Researcher: The target is an F5/8 type C domain-containing protein from Planctomycetota.

Target sequence: MAWRERLLIGRPVDYNAAGMKGLWAWFLGCAIPLAGCGPVPLYAPSAGGYLGPSITPRRRWVLSGTLAGPALAVDGDLVTAARAARDQLDAHLIIDLKEPCVFQSVIIDHGAAAGGHCRLVALDTSVDGTRWRRRYAAAGTRRVTVLCLPEVVLARYVRLRCVVPGPGRWTIAEVYLQ

Starting antibody Fv, each chain numbered sequentially: VH: QVQLKQSDAELVKPGASVKISCKASGYTFTDYLLHWVKQKPEQGLDWIGYINPEEGNTKYNEKFKDKVTLTADKSSSTASMHLNSLTSEDSAVYFCKRQSRKEFYWGQGTTLTVSS VL: DILMTQSHKFMSTSVGDRVSITCKASQDLYDNLAWYQQKPGRSPKVLIYSASKRHTGVPDRFTGSGSGTDFTLTISNVQSEDLTDYFCQQLKINRLTFGVGTKLELK

Backbone model:
């Protein structure tokens, strides 16, 4: 199950499915292990329910921030994307998950655009949308940037920030939590 | 070379409207935000707002949101600022500028005089 | 908004002197600050960016220093053409804010 087209593993829109391990993404003909970020959640959603917080469906999310077209980051179409202006100050995307959710990784598919990643991307989270905590920062990579958190995070709001601009316009074609 | 060329000085009557333009050249117009700034004589600079020419989305300083409308025309690489209901307080030099952390480009300024 | 404060509207100096112009931010900028020179009737010209980096073509006598909330533009060996206006701008957010400026005058 390669994943030139998926983060994806043939099923790019299903990254939030519980019980999936060894998710893979193809990039330039190489498989990239996405499950290397940490364990699958301990609760068992496939058995008809979660015992704790889960991640809300992306169709419920409300996106905002300073990027043009923020909702395009979750529309399921890799041809459309949320995009910053080049070297934009304060470039960020905010995701309101609508409920507190538990996750340990963030996956950003930059799409086919050359140079769609930033050199340094940071993750902030909030439970109330006003008080933010920096959780992680990592080098971005083309075509997919994966933020592997050192521990599970509980948050309702997720903010992705381009701290150091990349070679082009920061572009988010799809974003997933896991 | 990046250039931002603004329209000529304007002399207008109170209550009128005016459009000030900023034509960009030497770069991809839709890749960058374009800011507008007001300067009255011997005073500081007031940020008016910006436009993202890619989708036409704008952000305004609350002070100017009812006075100013920003637009951009991709086909001519021209941003425009429309000021309505002019008063003598609107008499100033208006600049367009391209925002970057390390690149700084300003238009030459457009003097607006509002006089009876 | 990030408030930018220049405490002196006017400063008197002589050609050949050393003068320092200060700028204070209401929030931590780290090094995200620029200094501009503006002559009457002209557009602002950037002198310093990233608090201390001299823009291309700016003479060595212009030096920027500071970080966080307190920043200084120092002009060594002031020349007659330097007797004009100087102001700072934060480069942290796209809601642009500027210092009101300091006018450098002949003593």
């Amino acid at each position: 199950m390669a994943w030139r087209e998926r983060l994806l593993i043939g099923r790019p829109v299903d990254y939030n499915a519980a019980g999936m391990k060894g998710l893979w993404a193809w990039f330039l003909g190489c498989a990239i292990p996405l499950a290397g970020c940490g364990p699958v959640p301990l609760y068992a959603p496939s058995a008809g329910g979660y015992l704790g917080p889960s991640i809300t469906p992306r169709r419920r999310w409300v996106l905002s921030g300073t990027l043009a077209g923020p909702a395009l980051a979750v529309d399921g179409d890799l041809v459309t994307a949320a995009r910053a202006a080049r070297d934009q100050l304060d470039a960020h995307l905010i995701i309101d998950l609508k409920e507190p959710c538990v996750f340990q990784s963030v996956i950003i598919d930059h799409g086919a655009a050359a140079g769609g990643h930033c050199r340094l991307v940071a993750l902030d989270t909030s439970v109330d949308g006003t008080r933010w905590r920096r959780r992680y920062a990592a080098a971005g990579t083309r075509r997919v940037t994966v933020l592997c958190l050192p521990e599970v995070v509980l948050a309702r709001y997720v903010r992705l920030r381009c701290v150091v601009p990349g070679p082009g316009r920061w572009t988010i074609a799809e974003v997933y939590l896991q | 070379q990046v250039q931002l060329k603004q329209s000529d000085a304007e002399l207008v009557k109170p209550g009128a409207s005016v459009k000030i333009s900023c034509k960009a050249s030497g770069y991809t117009f839709t890749d960058y935000l374009l800011h507008w700034v007001k300067q009255k004589p011997e005073q500081g600079l007031d940020w008016i707002g910006y436009i993202n020419p890619e989708e036409g989305n704008t952000k305004y300083n609350e002070k100017f949101k009812d006075k100013v409308t920003l637009t951009a025309d991709k086909s001519s690489s021209t941003a425009s600022m429309h000021l309505n209901s002019l008063t003598s307080e609107d008499s100033a030099v208006y600049f367009c500028k391209r925002q970057s952390r390390k690149e700084f480009y300003w238009g030459q300024g457009t003097t607006l005089t509002v006089s009876s | 908004d990030i408030l930018m404060t220049q405490s002196h509207k006017f400063m008197s100096t002589s050609v050949g002197d050393r003068v320092s112009i200060t700028c204070k931010a209401s929030q931590d900028l780290y090094d995200n600050l620029a200094w501009y020179q503006q002559k009457p009737g002209r557009s602002p010209k950037v002198l310093i960016y990233s608090a201390s980096k001299r823009h291309t073509g700016v003479p060595d006598r212009f030096t920027g220093s500071g970080s966080g909330t307190d920043f200084t533009l120092t002009i060594s060996n002031v020349q007659s053409e330097d007797l004009t206006d100087y102001f700072c701008q934060q480069l942290k957010i796209n809601r642009l804010t500027f210092g009101v400026g300091t006018k450098l005058e002949l003593k």

Modeller: All structures and binding effects here are computed rather than measured.

Researcher: The first mutant swaps Y to E at position H:32 (H: marks the heavy chain, L: the light, and target residues have no prefix). The tyrosine rests against R86. Does binding rise?

Modeller: No, predicted binding falls sharply, and no reliable pose emerges. Glutamate could in principle pair with arginine, so the ring's broad surface probably matters more than charge here.

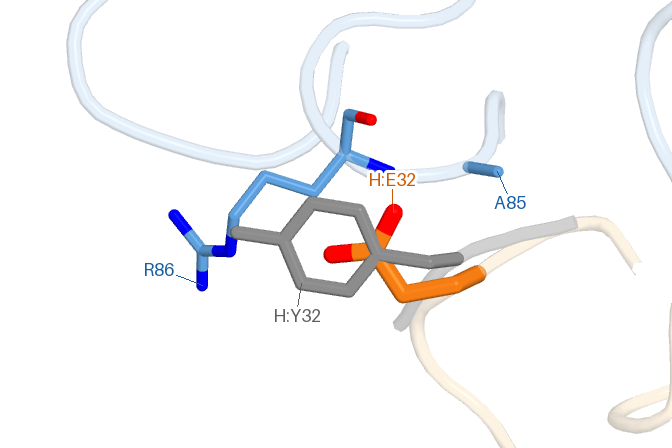
Y to E at H:32 near A85 and R86, with the old side chain gray, the new one orange and target residues blue. Each close-up shows one of several predicted models, with close polar atoms joined by dashes; a bond that most other predictions lack is treated as absent in the text.

Researcher: Next come D to F at H:31 and N to Y at H:52. The aspartate has a backbone hydrogen bond with R86 and a salt bridge to R169; the asparagine grazes A68. Is binding unaffected?

Modeller: No, it is predicted to drop. The antibody docks differently, with H:F31 on R134 and H:Y52 against L120, V163 and V164. Losing the salt bridge may unsettle the original pose, but the swaps cannot be judged separately.

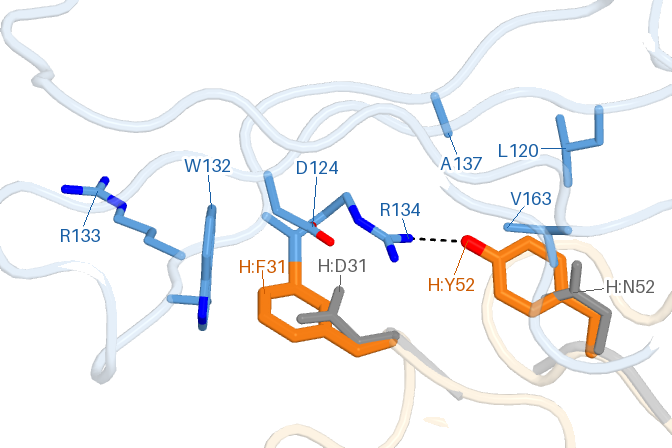
D to F at H:31 and N to Y at H:52 near L120, R134 and V163, with the old binder laid onto the new pose.

Researcher: Does E to G at H:103, with D to K at L:31, outperform the parent sequence? Neither residue has a steady target contact.

Modeller: It does in the predictions, and becomes the parent sequence. The new residues make no steady contact either, but H:Q99 now hydrogen-bonds to the D87 backbone, and both it and H:R101 lie against D87. Removing negative charge may ease the approach to that aspartate, or glycine may let the loop settle.

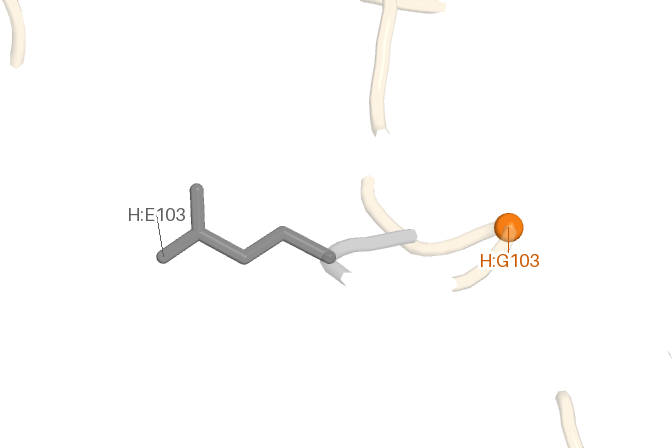
E to G at H:103, with the old binder laid onto the new pose and no target residue close enough to draw.

Researcher: H:T30 hydrogen-bonds through its backbone to R169. H:R101 contacts D87, L89 and P165 and bonds to the Q88 backbone. Do T to H at H:30 and R to Q at H:101 reduce the hold?

Modeller: Yes, the modelled hold is reduced. H:H30 only brushes R169, while H:Q101 keeps the packing without the Q88 bond. Either lost hydrogen bond could be responsible.

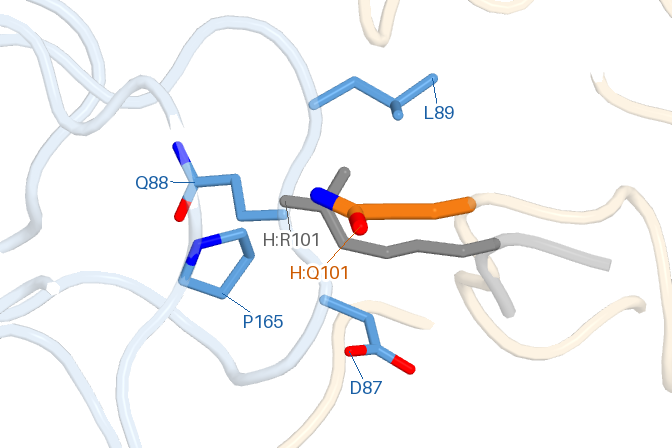
R to Q at H:101 beside D87, Q88, L89 and P165.

Researcher: Is F to I at H:104 favourable or unfavourable? The phenylalanine has no steady contact with the target.

Modeller: Strongly unfavourable, by prediction. Isoleucine makes none either, yet H:Y32 and H:Q99 both lose D87, despite gains elsewhere, including a salt bridge from H:D31 to R86. The ring probably supports the shape of CDR-H3 from behind.

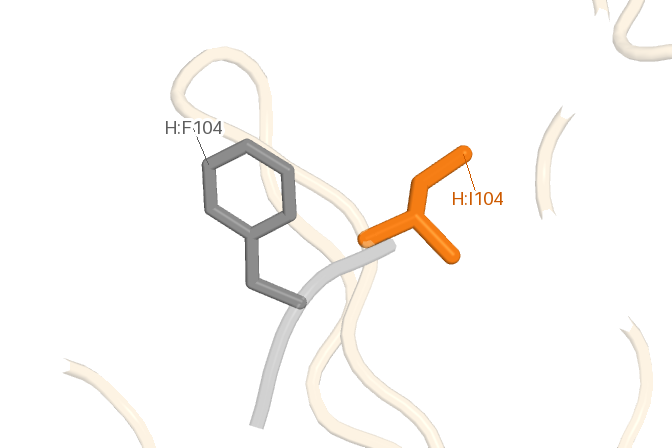
F to I at H:104, with no target residue close enough to draw.

Researcher: L:L91 grazes L89, while L:N94 lies against it and bonds to its backbone. After L to K at L:91 and N to R at L:94, does binding go down?

Modeller: Yes, computed binding goes far down, with no dependable pose. Long, positive side chains may fit poorly around the hydrophobic L89, though either swap alone could be the cause.

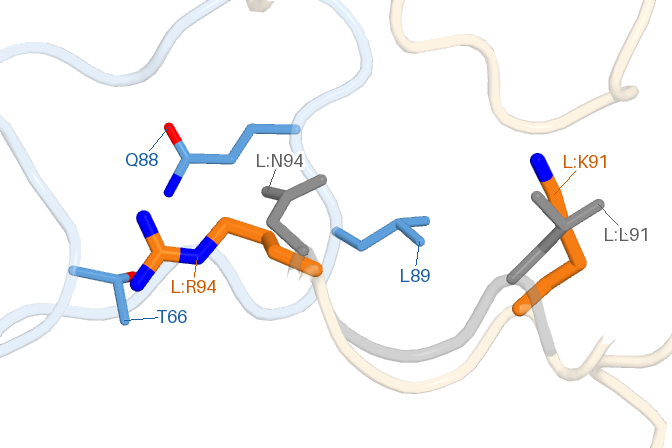
N to R at L:94 and L to K at L:91 near T66, Q88 and L89.

Researcher: Does binding rise with E to Q at H:54 and L to D at L:91? The glutamate forms salt bridges with R83 and R169, and the leucine skims L89.

Modeller: No, it is expected to fall steeply. Neutral H:Q54 loses the bridges and hardly reaches R169, while L:D91 puts a charge against L89. Both changes look costly, and H:Y32 also loses D87.

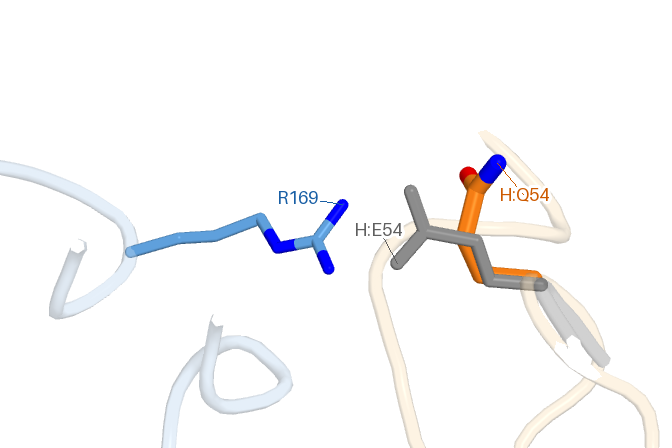
E to Q at H:54 near R169, with the old binder laid onto the new pose.

Researcher: H:Y32 sits against R86 and D87, and H:L33 against A85. Would Y to D at H:32 and L to F at H:33 leave binding unaffected?

Modeller: No, the predicted drop is large, and the pose becomes uncertain. This echoes the earlier glutamate at H:32, so losing the tyrosine may suffice to explain it. The phenylalanine's share is unknown.

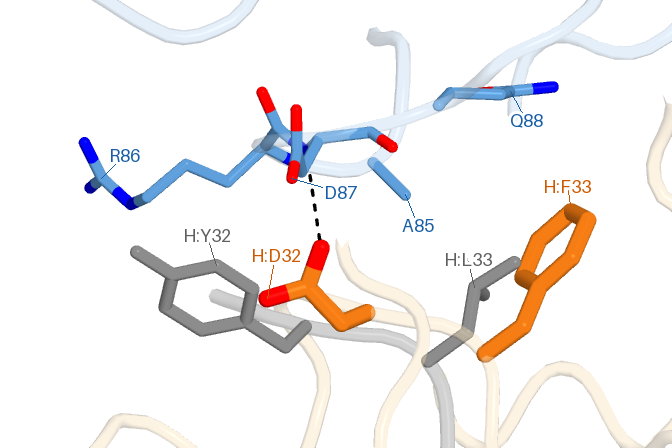
Y to D at H:32 and L to F at H:33 beside A85, R86, D87 and Q88.

Researcher: Does R to N at H:101, with K to W at L:92, beat the parent sequence? The arginine spans D87, Q88, L89 and P165; the lysine brushes L89 and D90.

Modeller: No, it underperforms badly in the model. H:N101 retains only D87, and L:W92 adds no contact. Together with the glutamine mutant, this suggests H:101 needs arginine's reach or charge, though neither swap appears alone.

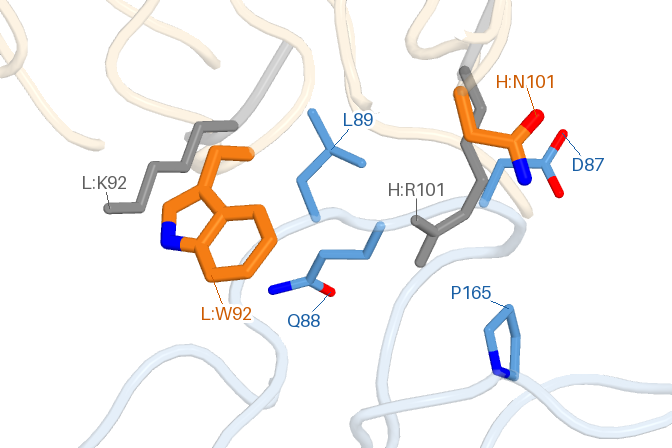
R to N at H:101 and K to W at L:92 near D87, Q88, L89 and P165.

Researcher: H:Q99 and L:N94 contact D87 and L89 respectively, each bonding to the target's backbone. Do Q to N at H:99 and N to D at L:94 weaken the hold?

Modeller: No, the predicted hold is firmer, and this becomes the parent sequence. H:N99 only grazes D87 and L89, but L:D94 nestles against Q88 and L89 and bonds to the backbones of L89 and D90. A carboxylate accepts hydrogen bonds well from backbone NH groups, which may explain the pair's gain. Meanwhile, H:E55 takes over the R169 salt bridge from H:D31 and H:E54.

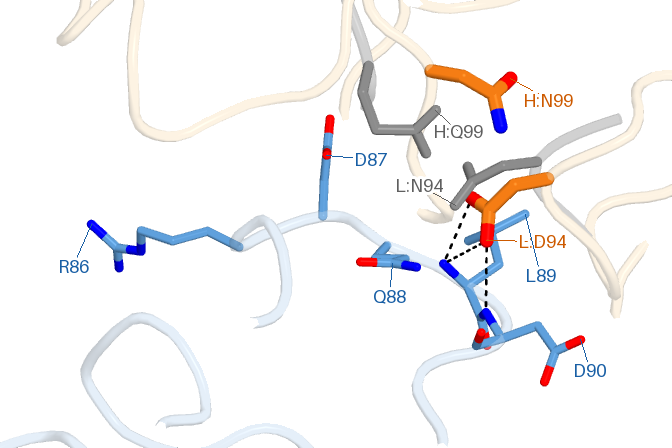
N to D at L:94 and Q to N at H:99 along R86, D87, Q88, L89 and D90.

Researcher: Are T to H at H:30 and L to Y at H:33 favourable together? The threonine now just brushes R169, and the leucine covers A85 and Q88.

Modeller: They are predicted to be very unfavourable. H:H30 still only brushes R169, and H:Y33 adds a hydrogen bond to Q88. H:E55 loses A68 and R169 as H:D31 and H:E54 regain salt bridges. The bulkier residues may shift the loops, but the contacts give no clear explanation.

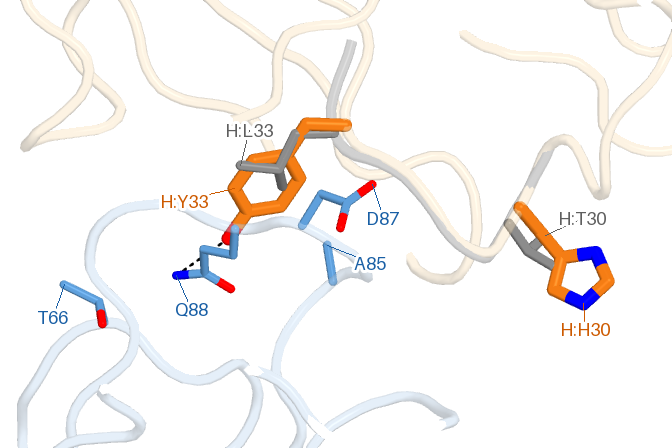
L to Y at H:33 and T to H at H:30 near T66, A85, D87 and Q88.

Researcher: H:S100 touches D87, and L:D94 grips the stretch from Q88 to D90. Does binding go down after S to R at H:100 and D to K at L:94?

Modeller: Yes, far down in the prediction, and no convincing pose remains. Lysine cannot accept the hydrogen bonds that aspartate does, which fits the earlier arginine result at L:94. Crowding by H:R100 could also contribute.

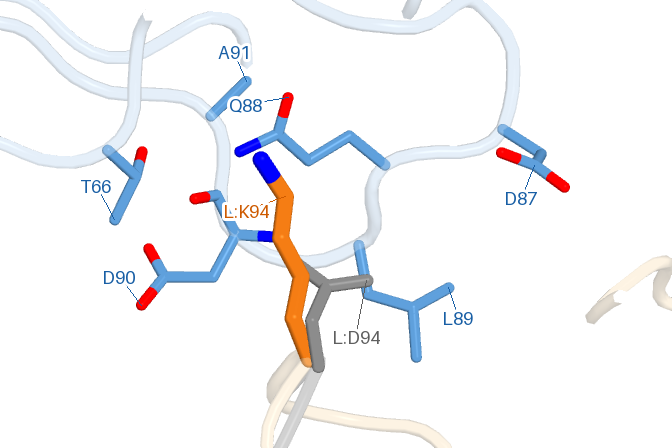
D to K at L:94 near Q88, L89 and D90, with the mutant laid onto the earlier design's pose.

Researcher: Does binding rise with L to H at L:91 alone, where leucine makes only glancing contact with L89?

Modeller: No, computed binding falls. Histidine touches L89 just as lightly, while H:S100 loses D87 and the R169 salt bridges rearrange. All the replacements here are more polar than leucine, so its hydrophobic packing may help position the loops.

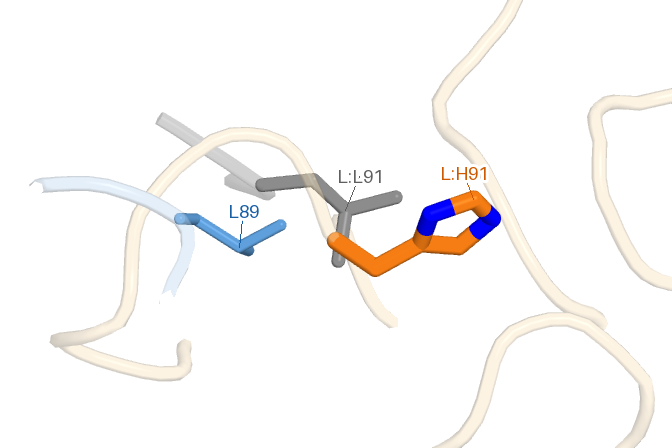
L to H at L:91 beside L89.

Researcher: H:R98 forms a salt bridge with D87, and L:K92 skims L89 and D90. Is binding unchanged by R to K at H:98 and K to W at L:92?

Modeller: No, it is expected to drop. H:K98 keeps the charge but loses the bridge, perhaps because it lacks arginine's reach and forked tip. H:S100 also loses D87. Tryptophan again adds no contact, and may carry its own cost.

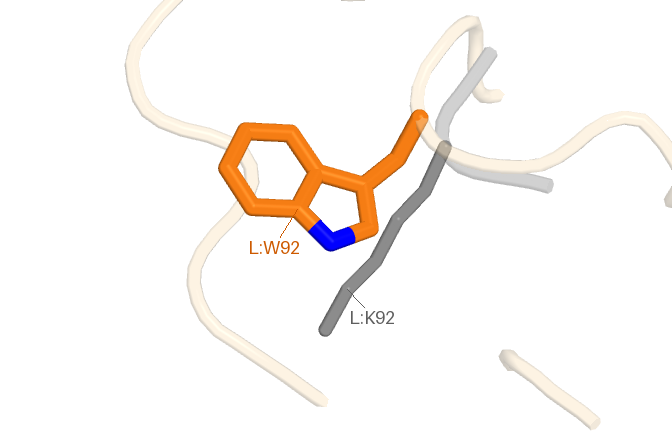
K to W at L:92, with no target residue close enough to draw.

Researcher: Does D to V at H:31 outperform the parent sequence? The aspartate lies against R86, and their backbones share a hydrogen bond.

Modeller: No, it is predicted to underperform. Valine keeps those contacts and also touches R169, whose salt bridge passes from H:E55 to H:E54. A negative charge near these arginines probably helps even without a direct bridge.

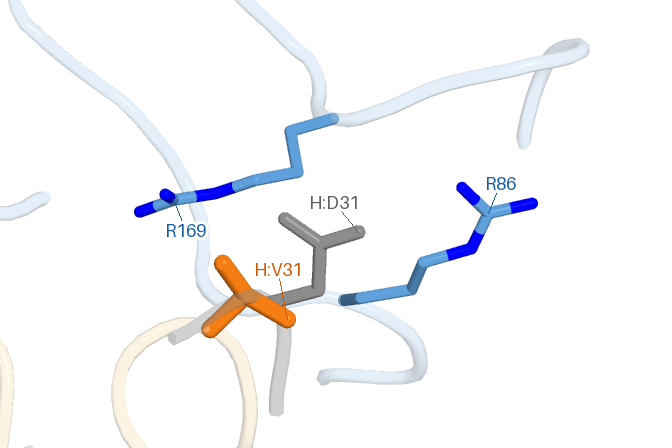
D to V at H:31 beside R86 and R169.

Researcher: Does N to Y at H:52, by itself, reduce the hold? The asparagine only skims A68 and R169.

Modeller: No, the modelled hold becomes firmer, and the swap is kept. The ring packs against L67, A68, A85 and Q88, and the tyrosine hydrogen-bonds to Q88 and the T66 backbone. It seems to fill space that asparagine leaves empty. That points to H:F31 as the earlier pair's problem, although the parent sequence differs.

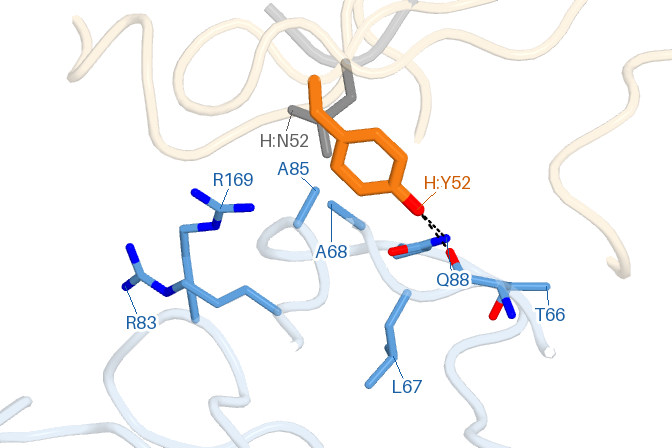
N to Y at H:52 among T66, L67, A68, A85 and Q88.

Researcher: Which design is best overall?

Modeller: That one, which is predicted to bind far better than the start, with a confidently modelled interface. It carries H:Y52, H:N99, H:G103, L:K31 and L:D94.

Final sequence: VH: QVQLKQSDAELVKPGASVKISCKASGYTFTDYLLHWVKQKPEQGLDWIGYIYPEEGNTKYNEKFKDKVTLTADKSSSTASMHLNSLTSEDSAVYFCKRNSRKGFYWGQGTTLTVSS VL: DILMTQSHKFMSTSVGDRVSITCKASQDLYKNLAWYQQKPGRSPKVLIYSASKRHTGVPDRFTGSGSGTDFTLTISNVQSEDLTDYFCQQLKIDRLTFGVGTKLELK

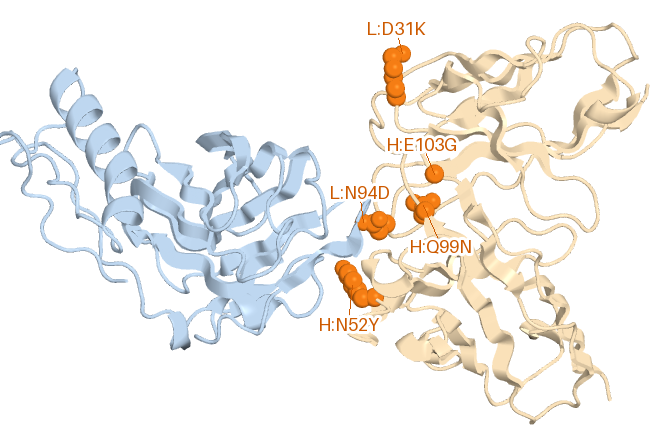
The whole final complex, with the target pale blue, the binder pale orange and side chains that differ from the start as orange spheres.

Researcher: What does this target want from a binder?

Modeller: The predictions favour a grip on the stretch from A85 to D90, flanked by T66 to A68 and by R169. That means tyrosine at H:32 against R86 and D87, and tyrosine at H:52 for both packing and hydrogen bonds. They favour acidic residues at H:31 and around H:54 and H:55, near the target's arginines, and aspartate at L:94 against the L89 and D90 backbone.

Less certainly, since the swaps come in pairs, they favour keeping leucine at H:33, a small residue at H:100, and arginines at H:98 and H:101. Avoid acids at H:32, hydrophobic residues at H:31, polar ones at L:91 and positive charge at L:94. Keep H:F104 too, since a residue with no steady target contact may still hold the interface in shape.